Designing a minibinder against a bacterial guanylate cyclase domain

The target is a bacterial guanylate cyclase domain-containing protein.

Target sequence: MAFTDDLRAEVTKILKEQWTSRDGTKVPDTPDLKLANDAVKLTGTVLYADLADSTGLVTLYKPEFVAAVYKVYLNCACRIIREKGGEITAFDGDRVMAVFLGSGMATNACRAALAINHAVVEILNPKVREQYPNLPQSFRVSQAVGIDMSSLFVARTGIRGANDLVWVGRAANIAAKLCSLREGTYATYITNDVYSAADESVRVSRDGKSMWESYPEAVRNLTVRRSSWHWAL

Starting binder: SEVARLFAAMIREVHDMIFDAETAEEAREVLAEFERRYDELVRNHGGELSPEDLQGMRNVYEFFKSIIEDRIRELQ

Predicted structure:
Amino acid sequence: MAFTDDLRAEVTKILKEQWTSRDGTKVPDTPDLKLANDAVKLTGTVLYADLADSTGLVTLYKPEFVAAVYKVYLNCACRIIREKGGEITAFDGDRVMAVFLGSGMATNACRAALAINHAVVEILNPKVREQYPNLPQSFRVSQAVGIDMSSLFVARTGIRGANDLVWVGRAANIAAKLCSLREGTYATYITNDVYSAADESVRVSRDGKSMWESYPEAVRNLTVRRSSWHWAL
Amino acid sequence: SEVARLFAAMIREVHDMIFDAETAEEAREVLAEFERRYDELVRNHGGELSPEDLQGMRNVYEFFKSIIEDRIRELQ
Repeated sequence: MAFTDDLRAEVTKILKEQWTSRDGTKVPDTPDLKLANDAVKLTGTVLYADLADSTGLVTLYKPEFVAAVYKVYLNCACRIIREKGGEITAFDGDRVMAVFLGSGMATNACRAALAINHAVVEILNPKVREQYPNLPQSFRVSQAVGIDMSSLFVARTGIRGANDLVWVGRAANIAAKLCSLREGTYATYITNDVYSAADESVRVSRDGKSMWESYPEAVRNLTVRRSSWHWAL
Repeated sequence: SEVARLFAAMIREVHDMIFDAETAEEAREVLAEFERRYDELVRNHGGELSPEDLQGMRNVYEFFKSIIEDRIRELQ
């Protein structure tokens, strides 16, 4: 309850700040969008995170095991996203959607993605194998994160007392498509817009290696980069 | 509320469909689908809302509908 209220307050605060910077007038007293159902247009970074091959897990393994893996994955992903400054906006099927706003939004989204991969590789998979030692040696929990940034529209539903926000725009569409990509150990897929906006600290390792490779195909005419890297932090 | 969550999800799904549309005909199909889903939402759940909230939801619906209509014009 308190955690959920803090989340709602944080999203409301960010939206209020964007209103102040957008319309060139003095700050409105509240961020309620006036119930006139105005959409606020702003630039945002959208992250989708999803367990890879979730259909295969359900087909091959007991439901209680699959549910436990999902629960732990989502808990890790959501905690990391919030720690890196993202706001969870939706659960879409078995995926989580988050939005990063403001200065450093692309960098913070990339940090979140690399940290999620780290948690899966170094925490989740070892703990799952420890708890379930009879799993096949080939078993591995894997996941993908997709990130894009674009102009977004955000609006309330028009229903008083409901704090649900609707986030729409290119980045929501593209990030969802990217998180469904499945190739090898690549766990993070970002558009070039995200890459170009992100700080060097998430693009190049401390020893000068690029952390990102070009994805060989355009996604809806956008250049995409991918990474198998993960941070210890 | 449940109605607010259902409406928010509907808008997001329909907006994804309009981004995926590549022809005016496809975009018109998205508009028809949005209209059908909205009518169904109002029929099944509209009685749970005050008249004021129902009007607020309709205003938001009309706004997002206009975005789809703009996309249809762009594709013509």

All structures and effects described here come from computation, not experiment.

True or false: changing the binder's H to N at position 15 and F to Y at position 19 loosens binding? False; predicted binding is tighter. Both sit in helix 1. N15 still rests against target V168 and adds a hydrogen bond to the backbone of G169, which may explain the gain. Y19 covers target G169, R170 and N173 as F19 did, though a backbone hydrogen bond to R220 disappears. The pair goes forward as the working design.

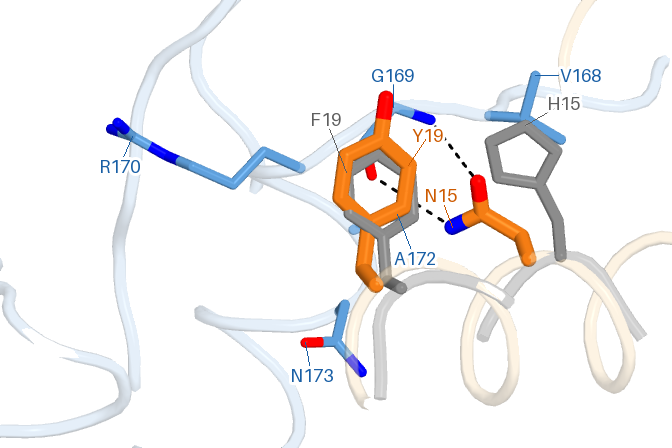
H15N and F19Y near target V168, G169, R170 and N173, with old side chains gray, new ones orange and target residues blue. Dashes in these pictures mark polar contacts in a single prediction; the text goes by what most predictions agree on, which may be fewer bonds.

Do A to E at position 9, E to Q at position 13 and K to R at position 65 improve, impair or maintain binding? They likely maintain it. None of these helical positions has a lasting contact with the target before or after, and the working design stays as it is.

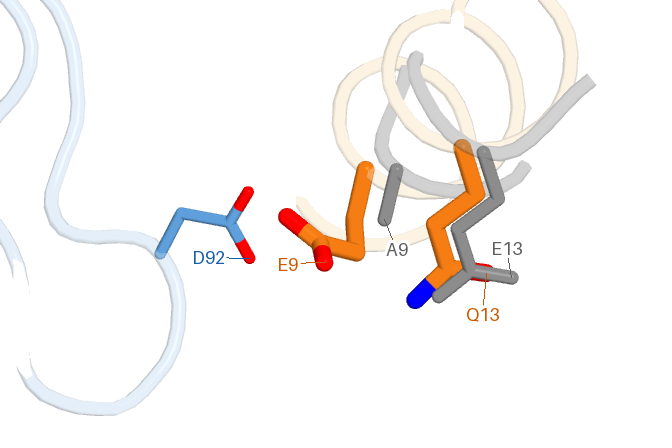
A9E and E13Q, with target D92.

Does binding get worse or better with E to Q at position 13, H to R at position 45 and K to R at position 65? Most likely neither. Position 45, in helix 2, also makes no regular contact with the target, so this step is not kept either.

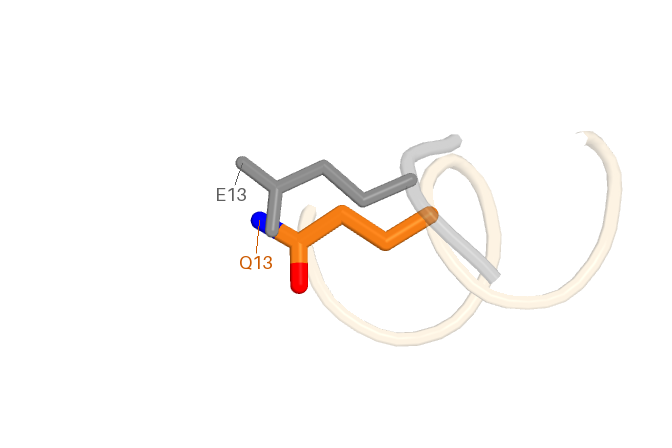
E13Q, with no target residue close enough to show.

Do D to L at position 20 and V to A at position 60 make the complex less stable? Yes, far less in the prediction, which finds no reliable binding arrangement. Binder D20 hydrogen-bonds to target N173 and forms salt bridges with K177 and R220, which leucine cannot do. In helix 3, alanine offers less surface than V60 for contact with target T157. Either loss could matter, and both mutations are dropped.

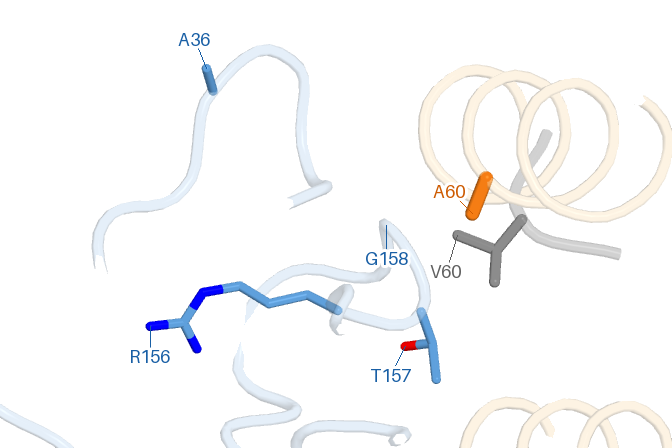
V60A beside target R156, T157 and G158.

Is it true that R to K at position 5 and D to E at position 16 weaken binding? True, by prediction. Residue 5 only grazes target D164 either way. The longer E16 trades a hydrogen bond to target N173 for a salt bridge with R95, but also approaches the negative D92. That repulsion and the lost bond may outweigh the new attraction, and the working design keeps R5 and D16.

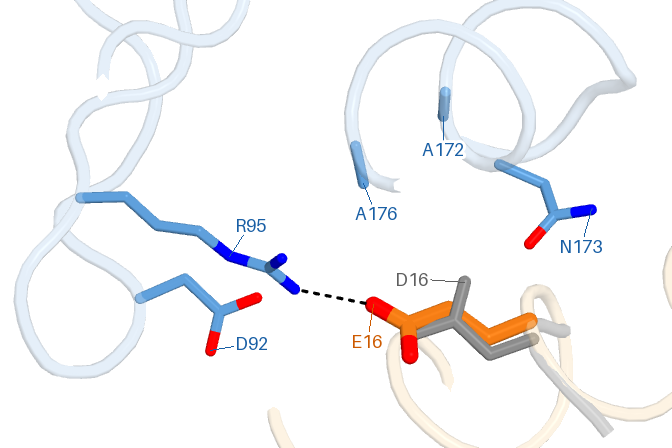
D16E among target D92, R95 and N173.

What do F to G at position 7, A to M at position 8 and V to K at position 60 do to binding? They likely impair it severely. M8 gains packing against target T157 and V166, but G7 and K60 give up their predecessors' hold on T157. Binder I11 and D53 lose contacts too. Removing a ring and introducing a charge probably disrupts a mostly nonpolar patch, and nothing is carried forward.

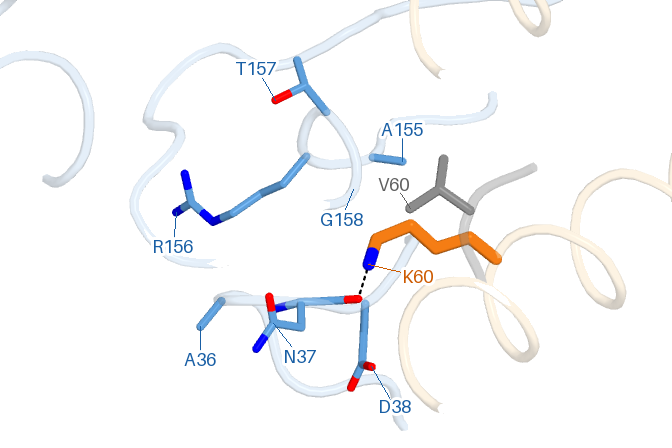
V60K near target N37, A155, T157 and G158.

Is binding better or worse with N to E at position 15, D to Y at position 53 and I to L at position 67? Much worse, most likely, with no dependable placement on the target. Tyrosine cannot replace the salt bridge from binder D53 to target R160. Glutamate lacks the amide N15 can offer to the backbone of G169, and leucine reshapes the side chain that met F153. The blame cannot be divided, and all are discarded.

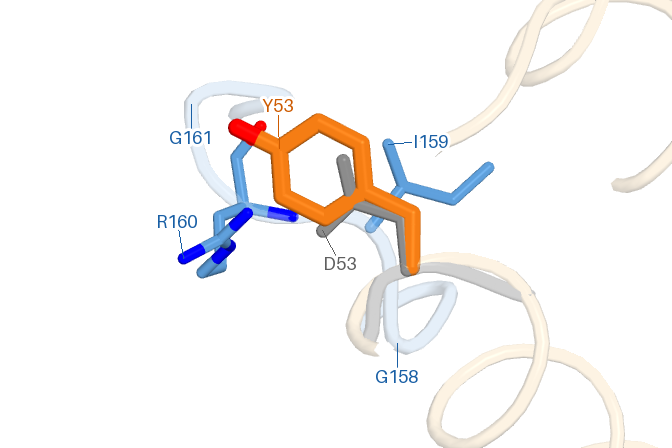
D53Y laid onto the earlier design's pose, beside target I159 and R160.

Do N to K at position 15 and D to P at position 16 destabilize the association? Yes, the predicted loss is large, and the binder's position becomes uncertain. The original residues hydrogen-bond to target G169 and N173. Lysine may be too long for its site, while proline removes the carboxylate and tends to break helices. Neither is kept.

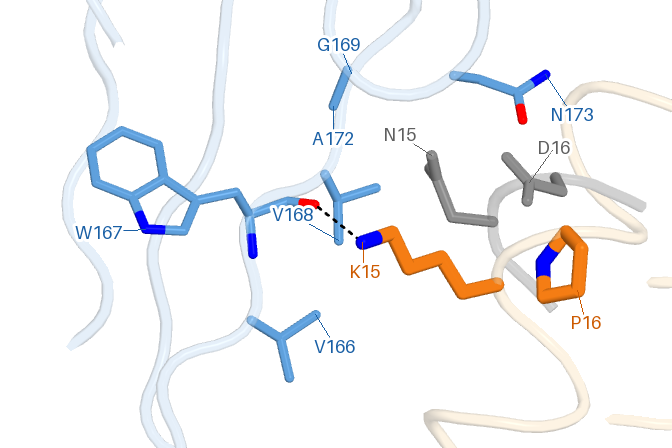
N15K and D16P near target V168, G169 and N173.

True or false: Y to D at position 19, E to L at position 52 and M to F at position 57 reduce affinity? True; predicted affinity falls sharply, and no convincing complex emerges. Binder E52 only brushes target R160, but Y19 lies across G169, R170 and N173, and M57 meets I159. Losing the broad ring at 19 is a plausible cause, though untested alone. The working design stands.

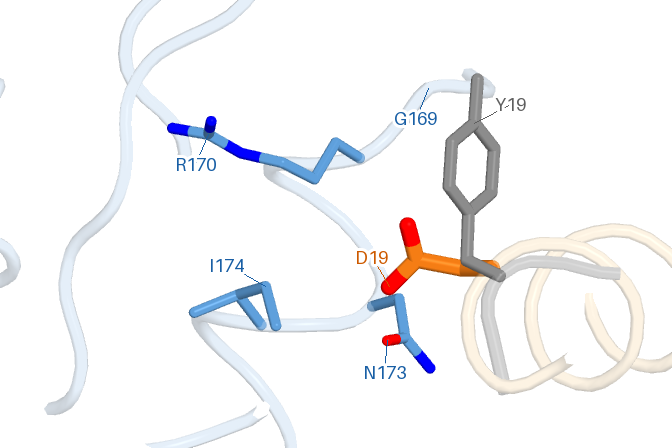
Y19D laid onto the earlier design's pose, beside target G169, R170 and N173.

Do V to M at position 3, D to Q at position 20 and F to L at position 64 improve, impair or maintain binding? They likely impair it greatly. M3 still meets target I159, while the smaller L64 keeps V168 but loses A155. Neutral Q20 gives up the bonds to N173, K177 and R220, suggesting that charge matters here. This step is set aside.

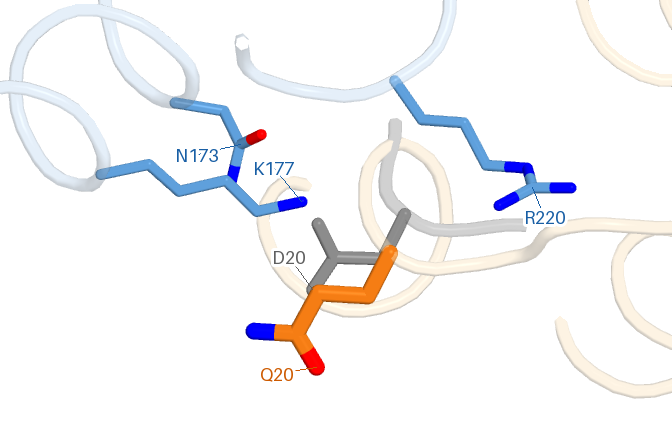
D20Q with target N173, K177 and R220.

Does binding get worse or better with E to W at position 52, M to F at position 57 and V to Y at position 60? Worse, most likely. Y60 gains contacts, including a hydrogen bond to the backbone of target V166, while F57 moves from I159 to T157 and W52 merely skims I159. The binder shifts, pulling its A4 off T157 and its L49 and D53 out of their packing with I159. The bulky rings seem to displace an existing fit, and are not retained.

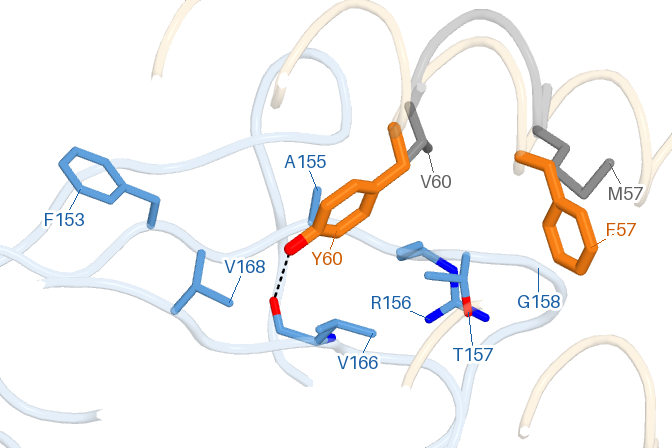
V60Y and M57F near target A155, T157 and V166.

Do D to E at position 20, Q to R at position 55 and G to N at position 56 make the complex less stable? Yes, predicted stability falls. E20 still bonds to target N173 and K177, but not R220, and R55 makes no lasting contact. N56 settles against target G158 while binder M57 loses I159. Keeping the charge may explain why this costs less than the steps with L20 or Q20, but the working design is unchanged.

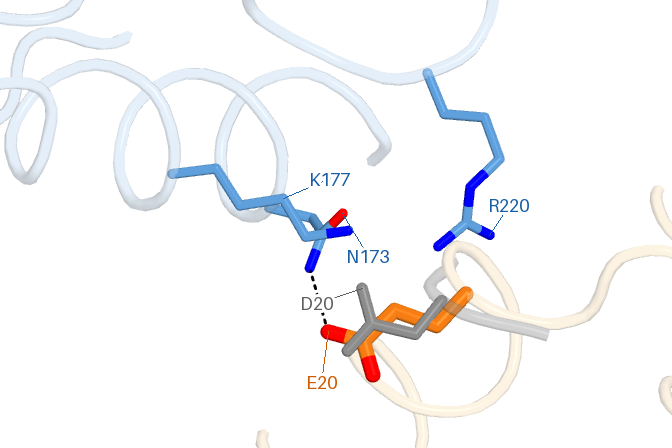
D20E with target N173, K177 and R220.

Is it true that I to L at position 18, F to Y at position 34 and H to R at position 45 loosen binding? False; predicted binding is tighter. These residues, in helices 1 and 2, have no persistent target contacts, so they offer no direct explanation. Elsewhere, binder I11 gains target V168, I67 gains K41, and F64 exchanges A155 for F153, perhaps because the helices settle differently. All three join the working design.

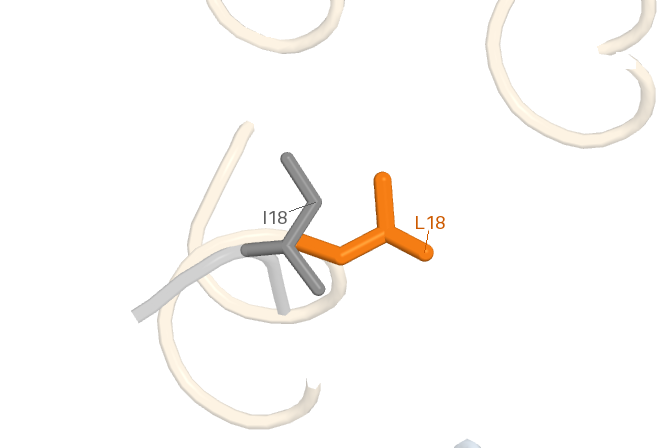
I18L, with no target residue close enough to show.

What do F to G at position 7 and D to N at position 70 do to binding? They likely impair it badly. Binder D70 had only a glancing contact with target K41, whereas F7 lay against T157. That packing vanishes, along with some from binder I11, N15 and V60. Both steps containing G7 fare poorly, which points toward the missing ring. Neither mutation stays.

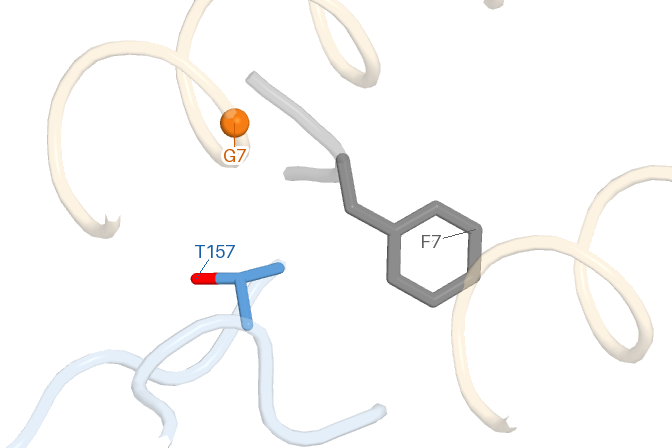
F7G beside target T157.

Is binding better or worse with R to W at position 12 and D to Q at position 20? Much worse, most likely, and no trustworthy arrangement is found. Binder R12 lies along target V166 and V168, where a rigid tryptophan may fit poorly, and Q20 again removes the charge that pairs with K177. Both are dropped.

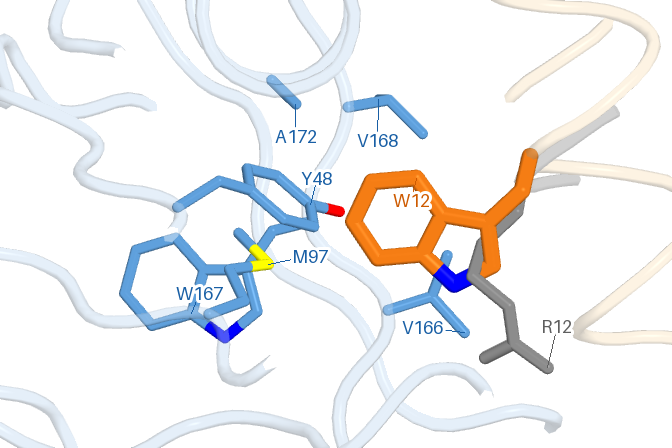
R12W near target V166, W167 and V168.

The best design overall carries N15, L18, Y19, Y34 and R45. Its modelled interface is confident, and it is predicted to bind far better than the starting binder.

Final binder: SEVARLFAAMIREVNDMLYDAETAEEAREVLAEYERRYDELVRNRGGELSPEDLQGMRNVYEFFKSIIEDRIRELQ

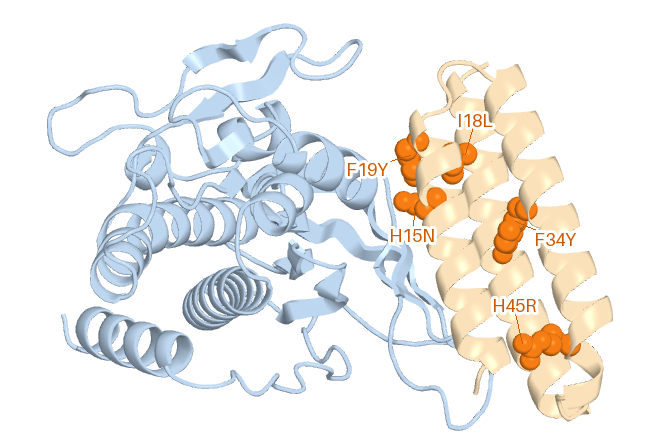
The final complex, with the target pale blue, the binder pale orange and side chains that differ from the start as orange spheres.

The predictions favor a binder that lays nonpolar side chains from helices 1 and 3 across the target's strands and adjoining loop. Binder V3, L49 and M57 meet target I159; A4, F7 and V60 cover T157; I11 and the stem of R12 lie on V166 and V168; and F63 and F64 meet F153.

Around that patch, they favor short polar residues on the binder: N15 for the target's G169 backbone, D16 for N173, D20 for N173 and K177, and D53 for R160. An aromatic ring at 19 covers target G169 and R170, and binder E22 pairs with R220.

Although the mutations come in groups, the predictions argue against removing the rings at 7 and 19, neutralizing 20 or 53, putting proline or a longer acid at 16, placing a charged residue at 15, or replacing the compact valine at 60 with something smaller, charged or bulky.